Student: The target is an ArnR1-like winged helix-turn-helix domain-containing protein from Nitrososphaera viennensis.

Target sequence: MFHSSDAMSSPETRIGYLARVMKVLIENDGITVTNLAMLSRTNHKRCNVLLARLEQRGFVKIRTKGKRRYVILTERGTTFARRVVEVSQLQFWLCA

Starting antibody Fv: VH: EVQLQQSGPVLVKPGASVKISCKASGYDFVRSTMHWVRQSNGKSLEWIGRIHLVFGQISYKHNFKDKASLTVDKSSSTAYMELHSLTSEDSAVYYCARGRLAYWGQGTTLTVSS VL: QAVVTQESALTTSPGETVTLTCRSSTGAGMDGFSANWVQEKPDHLFTGLIAGSSNGNPGVPARFSGSLIGDKAALTITGAQTEDEAIYFCALLEIDIYVFGGGTKLTVL

Predicted structure:
Amino acid sequence: MFHSSDAMSSPETRIGYLARVMKVLIENDGITVTNLAMLSRTNHKRCNVLLARLEQRGFVKIRTKGKRRYVILTERGTTFARRVVEVSQLQFWLCA
Amino acid sequence: EVQLQQSGPVLVKPGASVKISCKASGYDFVRSTMHWVRQSNGKSLEWIGRIHLVFGQISYKHNFKDKASLTVDKSSSTAYMELHSLTSEDSAVYYCARGRLAYWGQGTTLTVSS
Amino acid sequence: QAVVTQESALTTSPGETVTLTCRSSTGAGMDGFSANWVQEKPDHLFTGLIAGSSNGNPGVPARFSGSLIGDKAALTITGAQTEDEAIYFCALLEIDIYVFGGGTKLTVL
Repeated sequence: MFHSSDAMSSPETRIGYLARVMKVLIENDGITVTNLAMLSRTNHKRCNVLLARLEQRGFVKIRTKGKRRYVILTERGTTFARRVVEVSQLQFWLCA
Repeated sequence: EVQLQQSGPVLVKPGASVKISCKASGYDFVRSTMHWVRQSNGKSLEWIGRIHLVFGQISYKHNFKDKASLTVDKSSSTAYMELHSLTSEDSAVYYCARGRLAYWGQGTTLTVSS
Repeated sequence: QAVVTQESALTTSPGETVTLTCRSSTGAGMDGFSANWVQEKPDHLFTGLIAGSSNGNPGVPARFSGSLIGDKAALTITGAQTEDEAIYFCALLEIDIYVFGGGTKLTVL
């Protein structure tokens, strides 16, 4: 408990991090930002940076309901997310 | 392979409560959202609600929030839906589904008869 | 809450391309909504075909695809087969809840 608790505490590539987030989004429709960060083993700050980039590119929409912010994959975002997960899995098999 | 096994058919009288189970296998149960849906008289589907497993967040369709109670037992990978104050209008086939509605249980027939 | 509208019935023939549509009464979220398509075959056999993507879910025949056409979600069957005769439901995600359409009965003659 004496070192960083951020999402990159294990040696992971940027596509590996993206794949963890994408897998959660594929499996959990309309998830809150808080639950997405927790299930993806990342923090709010890092998660929000990624979400902002995804939203800018039309891969997600951020919607507010009450005090909670929800993440919704667009059609393009779902296609992108599945390809990211596939590439990450292929990279694992090729490099193992 | 994803499998969702639901509890068997139920016949009850009006006013009763019933608890329907949905056991998941072949998948990481805790990272998934479980949805509940019903189909009355072989017609349209009604989405009832979902339960997200890590923080127990639940979303209900407004008209079901006083009718249904969703729970989960992580140790047995089983989701539950309890239905309250049943009337004949609640007679339907009830389904659990997951994976963004990709995988469905076999259905649980509920008959509410006086 | 939104009302989701689908064609009540469509008829096609084996080998033809058919497109089923799905529309929200409010239009809200159509530019970012996640449209899911579910097939019901006899004896209450439900299969999720599409989960907000152009490609089908794992194990779904390649002839099934999803898209957005204007303000509607669409399910296209390219080269329909007799076993595709079924009821097709669309489900639209409204932030954190799903709303189902009334279903389209597809007849393949």

Tutor: All structures and binding outcomes here are computed predictions, not measurements.

Student: Numbering each chain sequentially, does heavy-chain R100T + light-chain A51V improve on the starting design?

Tutor: No, predicted binding is on a par, so the start remains the parent. Threonine still touches target D29 but loses arginine's salt bridge to it and its packing on I26. Valine, like alanine, only grazes the target. New contacts from light-chain S53 and S54 to target E75 may compensate.

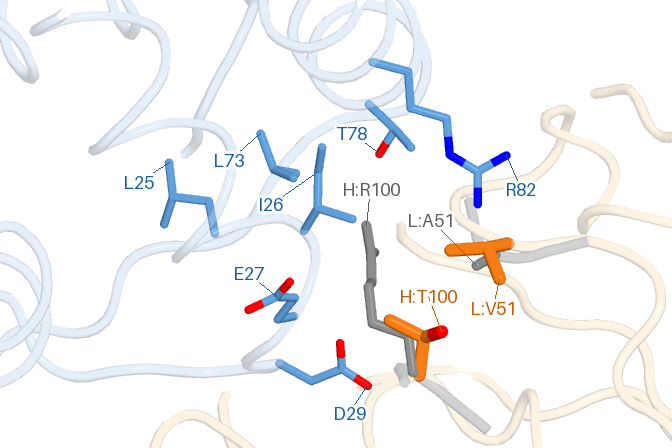
Heavy-chain R100T + light-chain A51V near target D29, T78 and R82, with old side chains gray, new ones orange and target residues blue. Only one of the repeated predictions is pictured each time, with dashes for its possible hydrogen bonds; the description keeps to bonds found in a majority of the models.

Student: Is heavy-chain R31I + light-chain F33L neutral for binding?

Tutor: No, it is predicted to be beneficial, and this design becomes the parent. Arginine sits near the similarly positive target K23, whereas isoleucine packs against K23, V24 and E27, keeping the backbone hydrogen bond to N28. Leucine settles against target I72 and T74, where phenylalanine only brushes E75. Either edit could contribute.

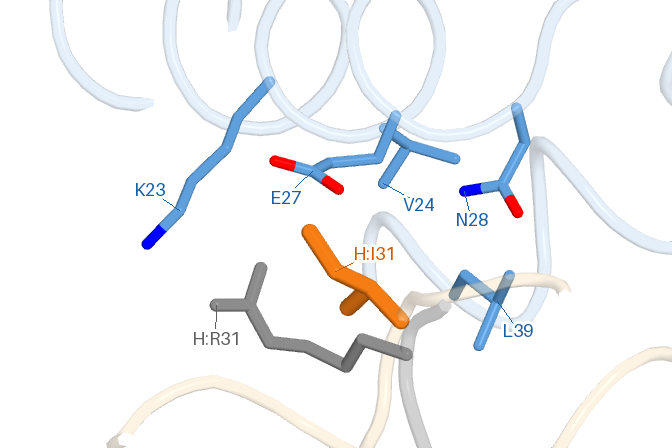
Heavy-chain R31I near target K23, V24, E27 and N28.

Student: Does heavy-chain R100M + light-chain S54T make the antibody stick better?

Tutor: No, predicted binding is worse. Methionine keeps contact with target I26 and D29 but cannot form the salt bridge. Threonine adds packing on target E75, while light-chain G52 loses its hydrogen bond to target T78. The lost charge is only one possible cause.

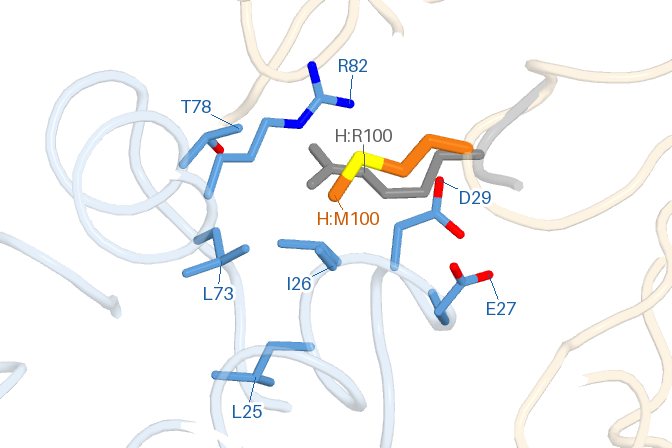
Heavy-chain R100M near target I26, E27 and D29.

Student: Does heavy-chain Y27R + light-chain S34T bind better than the parent?

Tutor: No, predicted binding is comparable. Neither residue at heavy-chain 27 makes lasting target contact. Light-chain 34 trades packing on target E75 for glancing contact with I72 and L73.

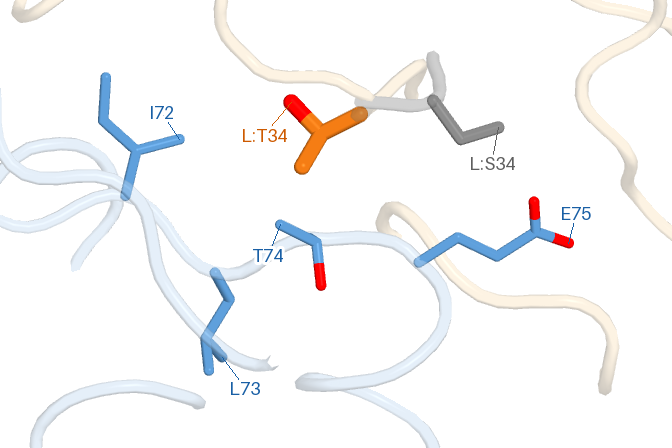
Light-chain S34T near target I72, L73 and E75.

Student: Is heavy-chain R50K + light-chain N57H a neutral change?

Tutor: No, it is predicted to be detrimental. Lysine preserves the hydrogen bonds to the backbone of target D29 and G30, but histidine loses asparagine's bond to target R82. Light-chain L33 also loses its packing. That suggests a light-chain problem, though neither edit is isolated.

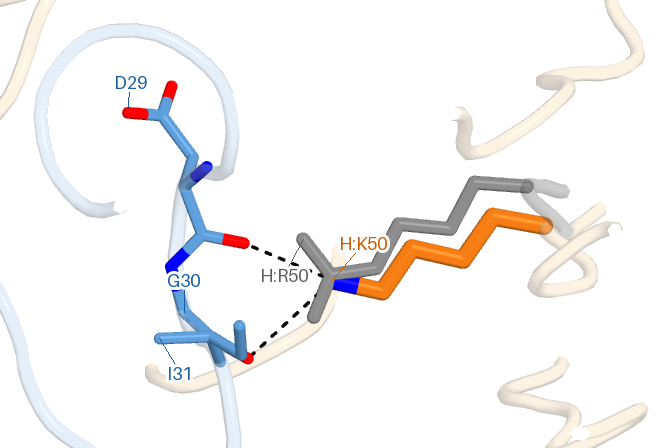
Heavy-chain R50K near target D29 and G30.

Student: Does heavy-chain S32V + light-chain S53N strengthen binding?

Tutor: No, modelled binding weakens. Both serines make hydrogen bonds, the heavy-chain one to target E27 and the light-chain one to target T79. Both bonds disappear, and asparagine's added packing on target R82 apparently cannot make up for them.

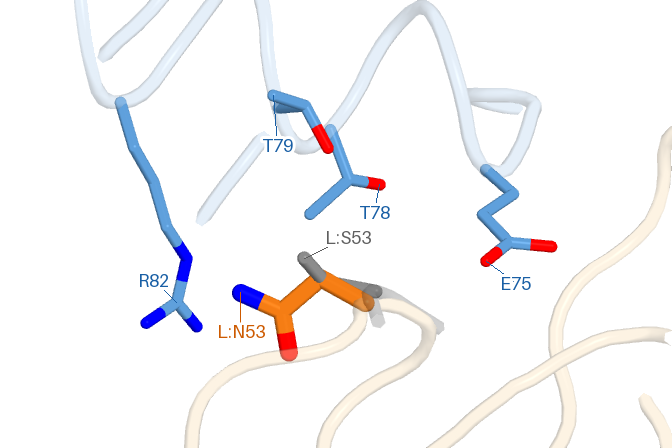
Light-chain S53N near target T78, T79 and R82.

Student: Does light-chain D31N improve on the parent?

Tutor: No, predicted binding is level. Salt bridges to target K61 and R63 give way to a backbone hydrogen bond with K61. Those charge pairs may be worth little, perhaps because water competes for them.

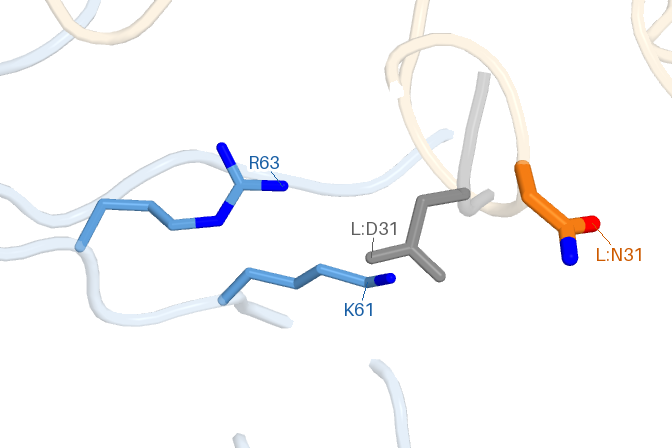
Light-chain D31N near target K61 and R63.

Student: Is heavy-chain I31L + heavy-chain H52Y neutral?

Tutor: Yes, it is predicted to be neutral. Leucine keeps the backbone bond to target N28 but loses isoleucine's packing. Tyrosine rests against target N28 and I31, which histidine only skims. Gain and loss may cancel.

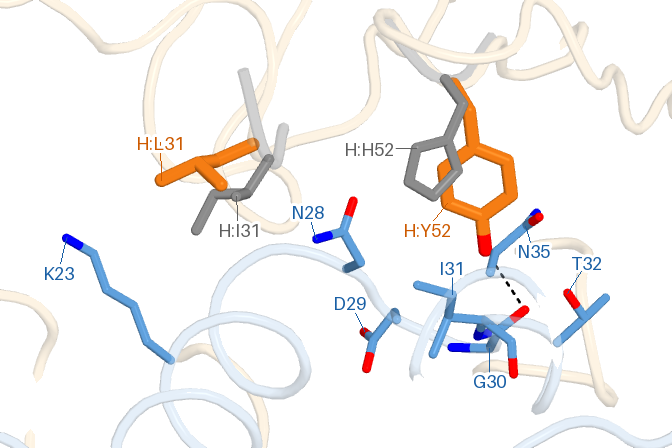
Heavy-chain I31L + heavy-chain H52Y near target K23, N28 and I31.

Student: Does heavy-chain S32D + light-chain S53Y give a tighter hold?

Tutor: No, predicted binding is far worse. The serines' bonds to target E27 and T79 vanish again, and heavy-chain T33 loses its bonds to target N28. Aspartate brings negative charge near target E27, and tyrosine, though packed against target T78 and R82, may be too bulky.

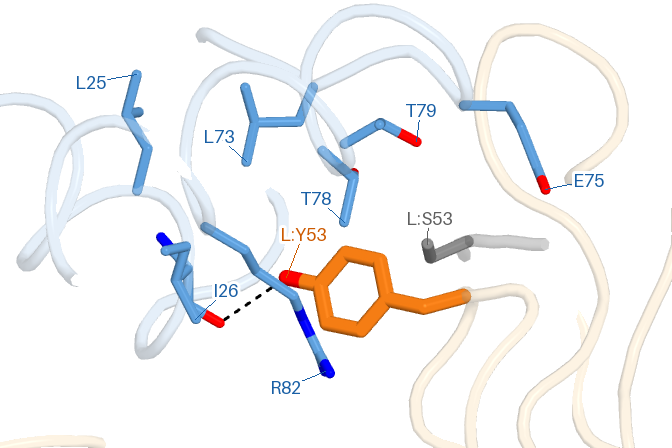
Light-chain S53Y near target T78, T79 and R82.

Student: Compared with the parent, does light-chain I95F bind better?

Tutor: No, predicted binding declines. Phenylalanine retains contact with target R63, K65 and Y70 and adds T64. However, light-chain D31 loses its salt bridge to target R63, and light-chain D96 its bridge to target K65. The larger ring probably disturbs its neighbours.

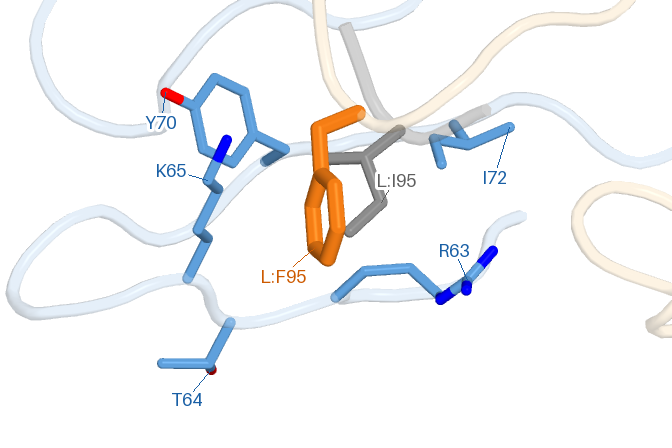
Light-chain I95F near target R63, T64, K65 and Y70.

Student: Is heavy-chain F55Y + heavy-chain Q57E neutral for binding?

Tutor: Yes, neutral in the prediction. Either ring lies against target M38 and L39. Glutamate keeps the hydrogen bond to target N35 and adds a salt bridge to R68, with no evident benefit to the pair.

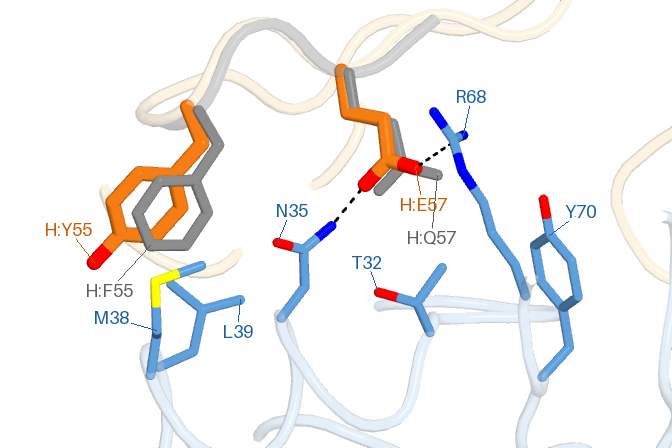
Heavy-chain F55Y + heavy-chain Q57E near target N35, M38, L39 and R68.

Student: Does heavy-chain R100G make it stick better?

Tutor: No, predicted binding is much worse. Glycine gives up the salt bridge to target D29 and the packing on I26 and E27, and several light-chain contacts go too. Since threonine is tolerated in the first design, albeit with another edit and parent, losing the whole side chain may matter more than losing charge alone.

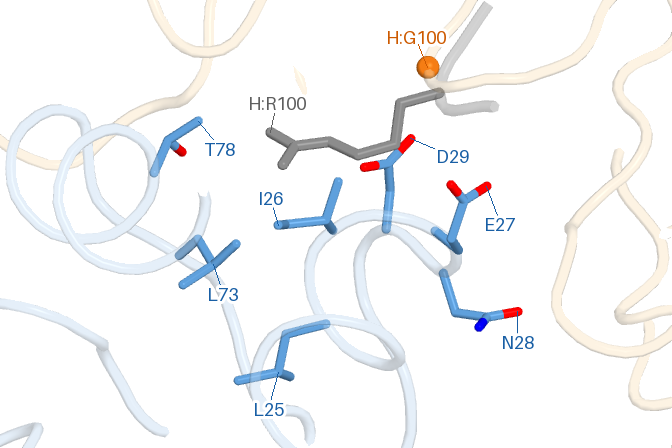
Heavy-chain R100G near target I26, E27 and D29.

Student: Does heavy-chain R50T improve binding over the parent?

Tutor: No, predicted binding is on a par. Arginine's hydrogen bonds to the backbone of target D29 and G30 are lost. Heavy-chain Q57 now bonds to target G30, and heavy-chain T33 to target E27, which may compensate.

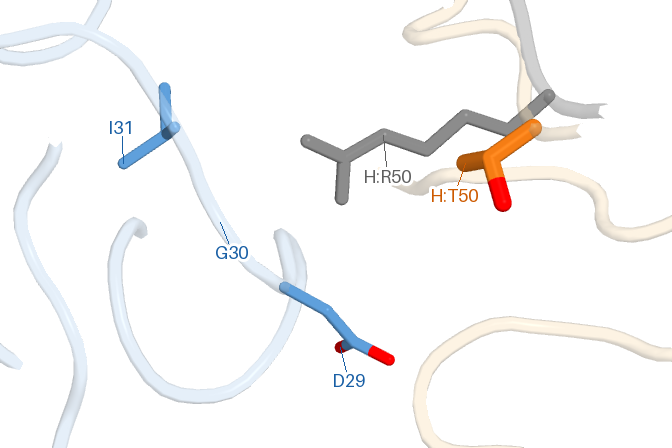
Heavy-chain R50T near target D29 and G30.

Student: Is heavy-chain R100T + light-chain L93R neutral?

Tutor: No, it is predicted to be strongly detrimental. The salt bridge to target D29 passes to the new light-chain arginine, which keeps leucine's contacts with target D29 and I72. Yet light-chain contacts with target T74, E75 and T78 are lost. Supplying the charge from here may distort the fit, though the edits cannot be judged separately.

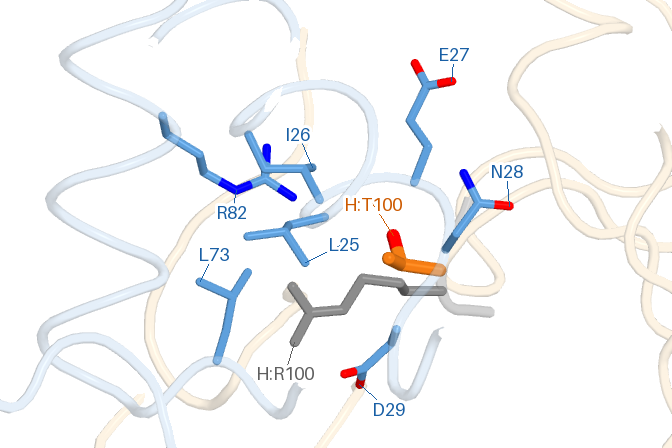
Heavy-chain R100T near target I26, E27 and D29.

Student: Does heavy-chain T33Y strengthen binding?

Tutor: Yes, predicted binding improves, making this the parent. Threonine's hydrogen bonds to target N28 are replaced by tyrosine packing against target N28 and I31. Light-chain S53 gains a bond to target R82, while heavy-chain Q57 loses one to target N35. The ring's broad surface seems to outweigh the lost bonds.

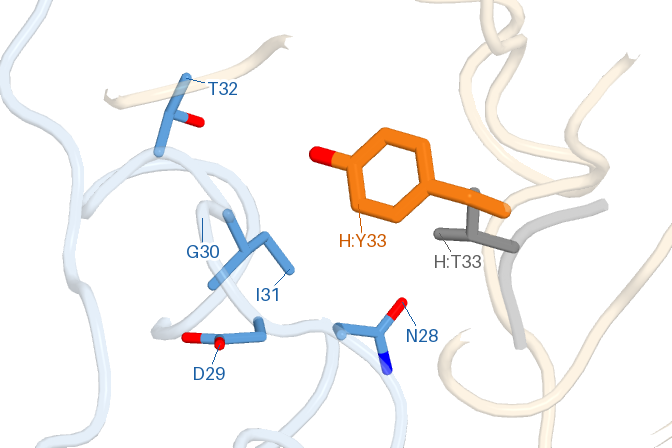
Heavy-chain T33Y near target N28 and I31.

Student: Does heavy-chain V54A bind better than this parent?

Tutor: No, predicted binding is about the same, so the parent stays. Valine has no persistent contact here and alanine only grazes target L39, so little seems at stake.

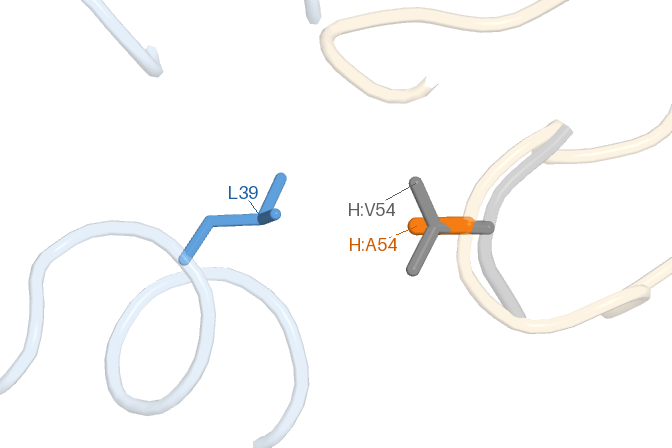
Heavy-chain V54A near target L39.

Student: Which design is best overall?

Tutor: The one carrying heavy-chain R31I + heavy-chain T33Y + light-chain F33L. It is predicted to bind far better than the start, with a confidently modelled interface.

Final sequence: VH: EVQLQQSGPVLVKPGASVKISCKASGYDFVISYMHWVRQSNGKSLEWIGRIHLVFGQISYKHNFKDKASLTVDKSSSTAYMELHSLTSEDSAVYYCARGRLAYWGQGTTLTVSS VL: QAVVTQESALTTSPGETVTLTCRSSTGAGMDGLSANWVQEKPDHLFTGLIAGSSNGNPGVPARFSGSLIGDKAALTITGAQTEDEAIYFCALLEIDIYVFGGGTKLTVL

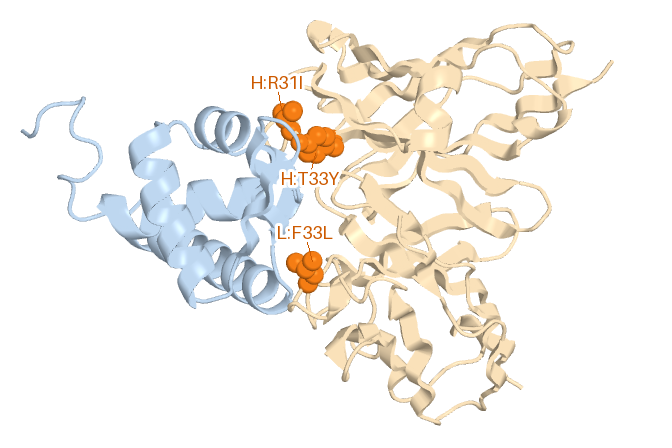
The whole final complex, with the target pale blue, the binder pale orange and side chains that differ from the start as orange spheres.

Student: What does this target want from a binder?

Tutor: Around target N28 and D29, the predictions favor tyrosine at heavy-chain 33 for packing and arginine at heavy-chain 100 for reach and charge. They favor aliphatic residues at heavy-chain 31 and light-chain 33, judged as a pair.

Along the target helix from E75 to R82, they favor keeping the small, polar light-chain S53 and N57, as well as heavy-chain S32 near target E27, although that evidence also comes from paired edits. Near target K65, Y70 and I72, they favor light-chain L93 and I95 for packing, with D96 supplying negative charge.

They argue against glycine at heavy-chain 100, phenylalanine at light-chain 95, enlarging both serines together, and moving the arginine to light-chain 93. An added contact or salt bridge does not reliably improve predicted binding, so check what the neighbouring residues lose.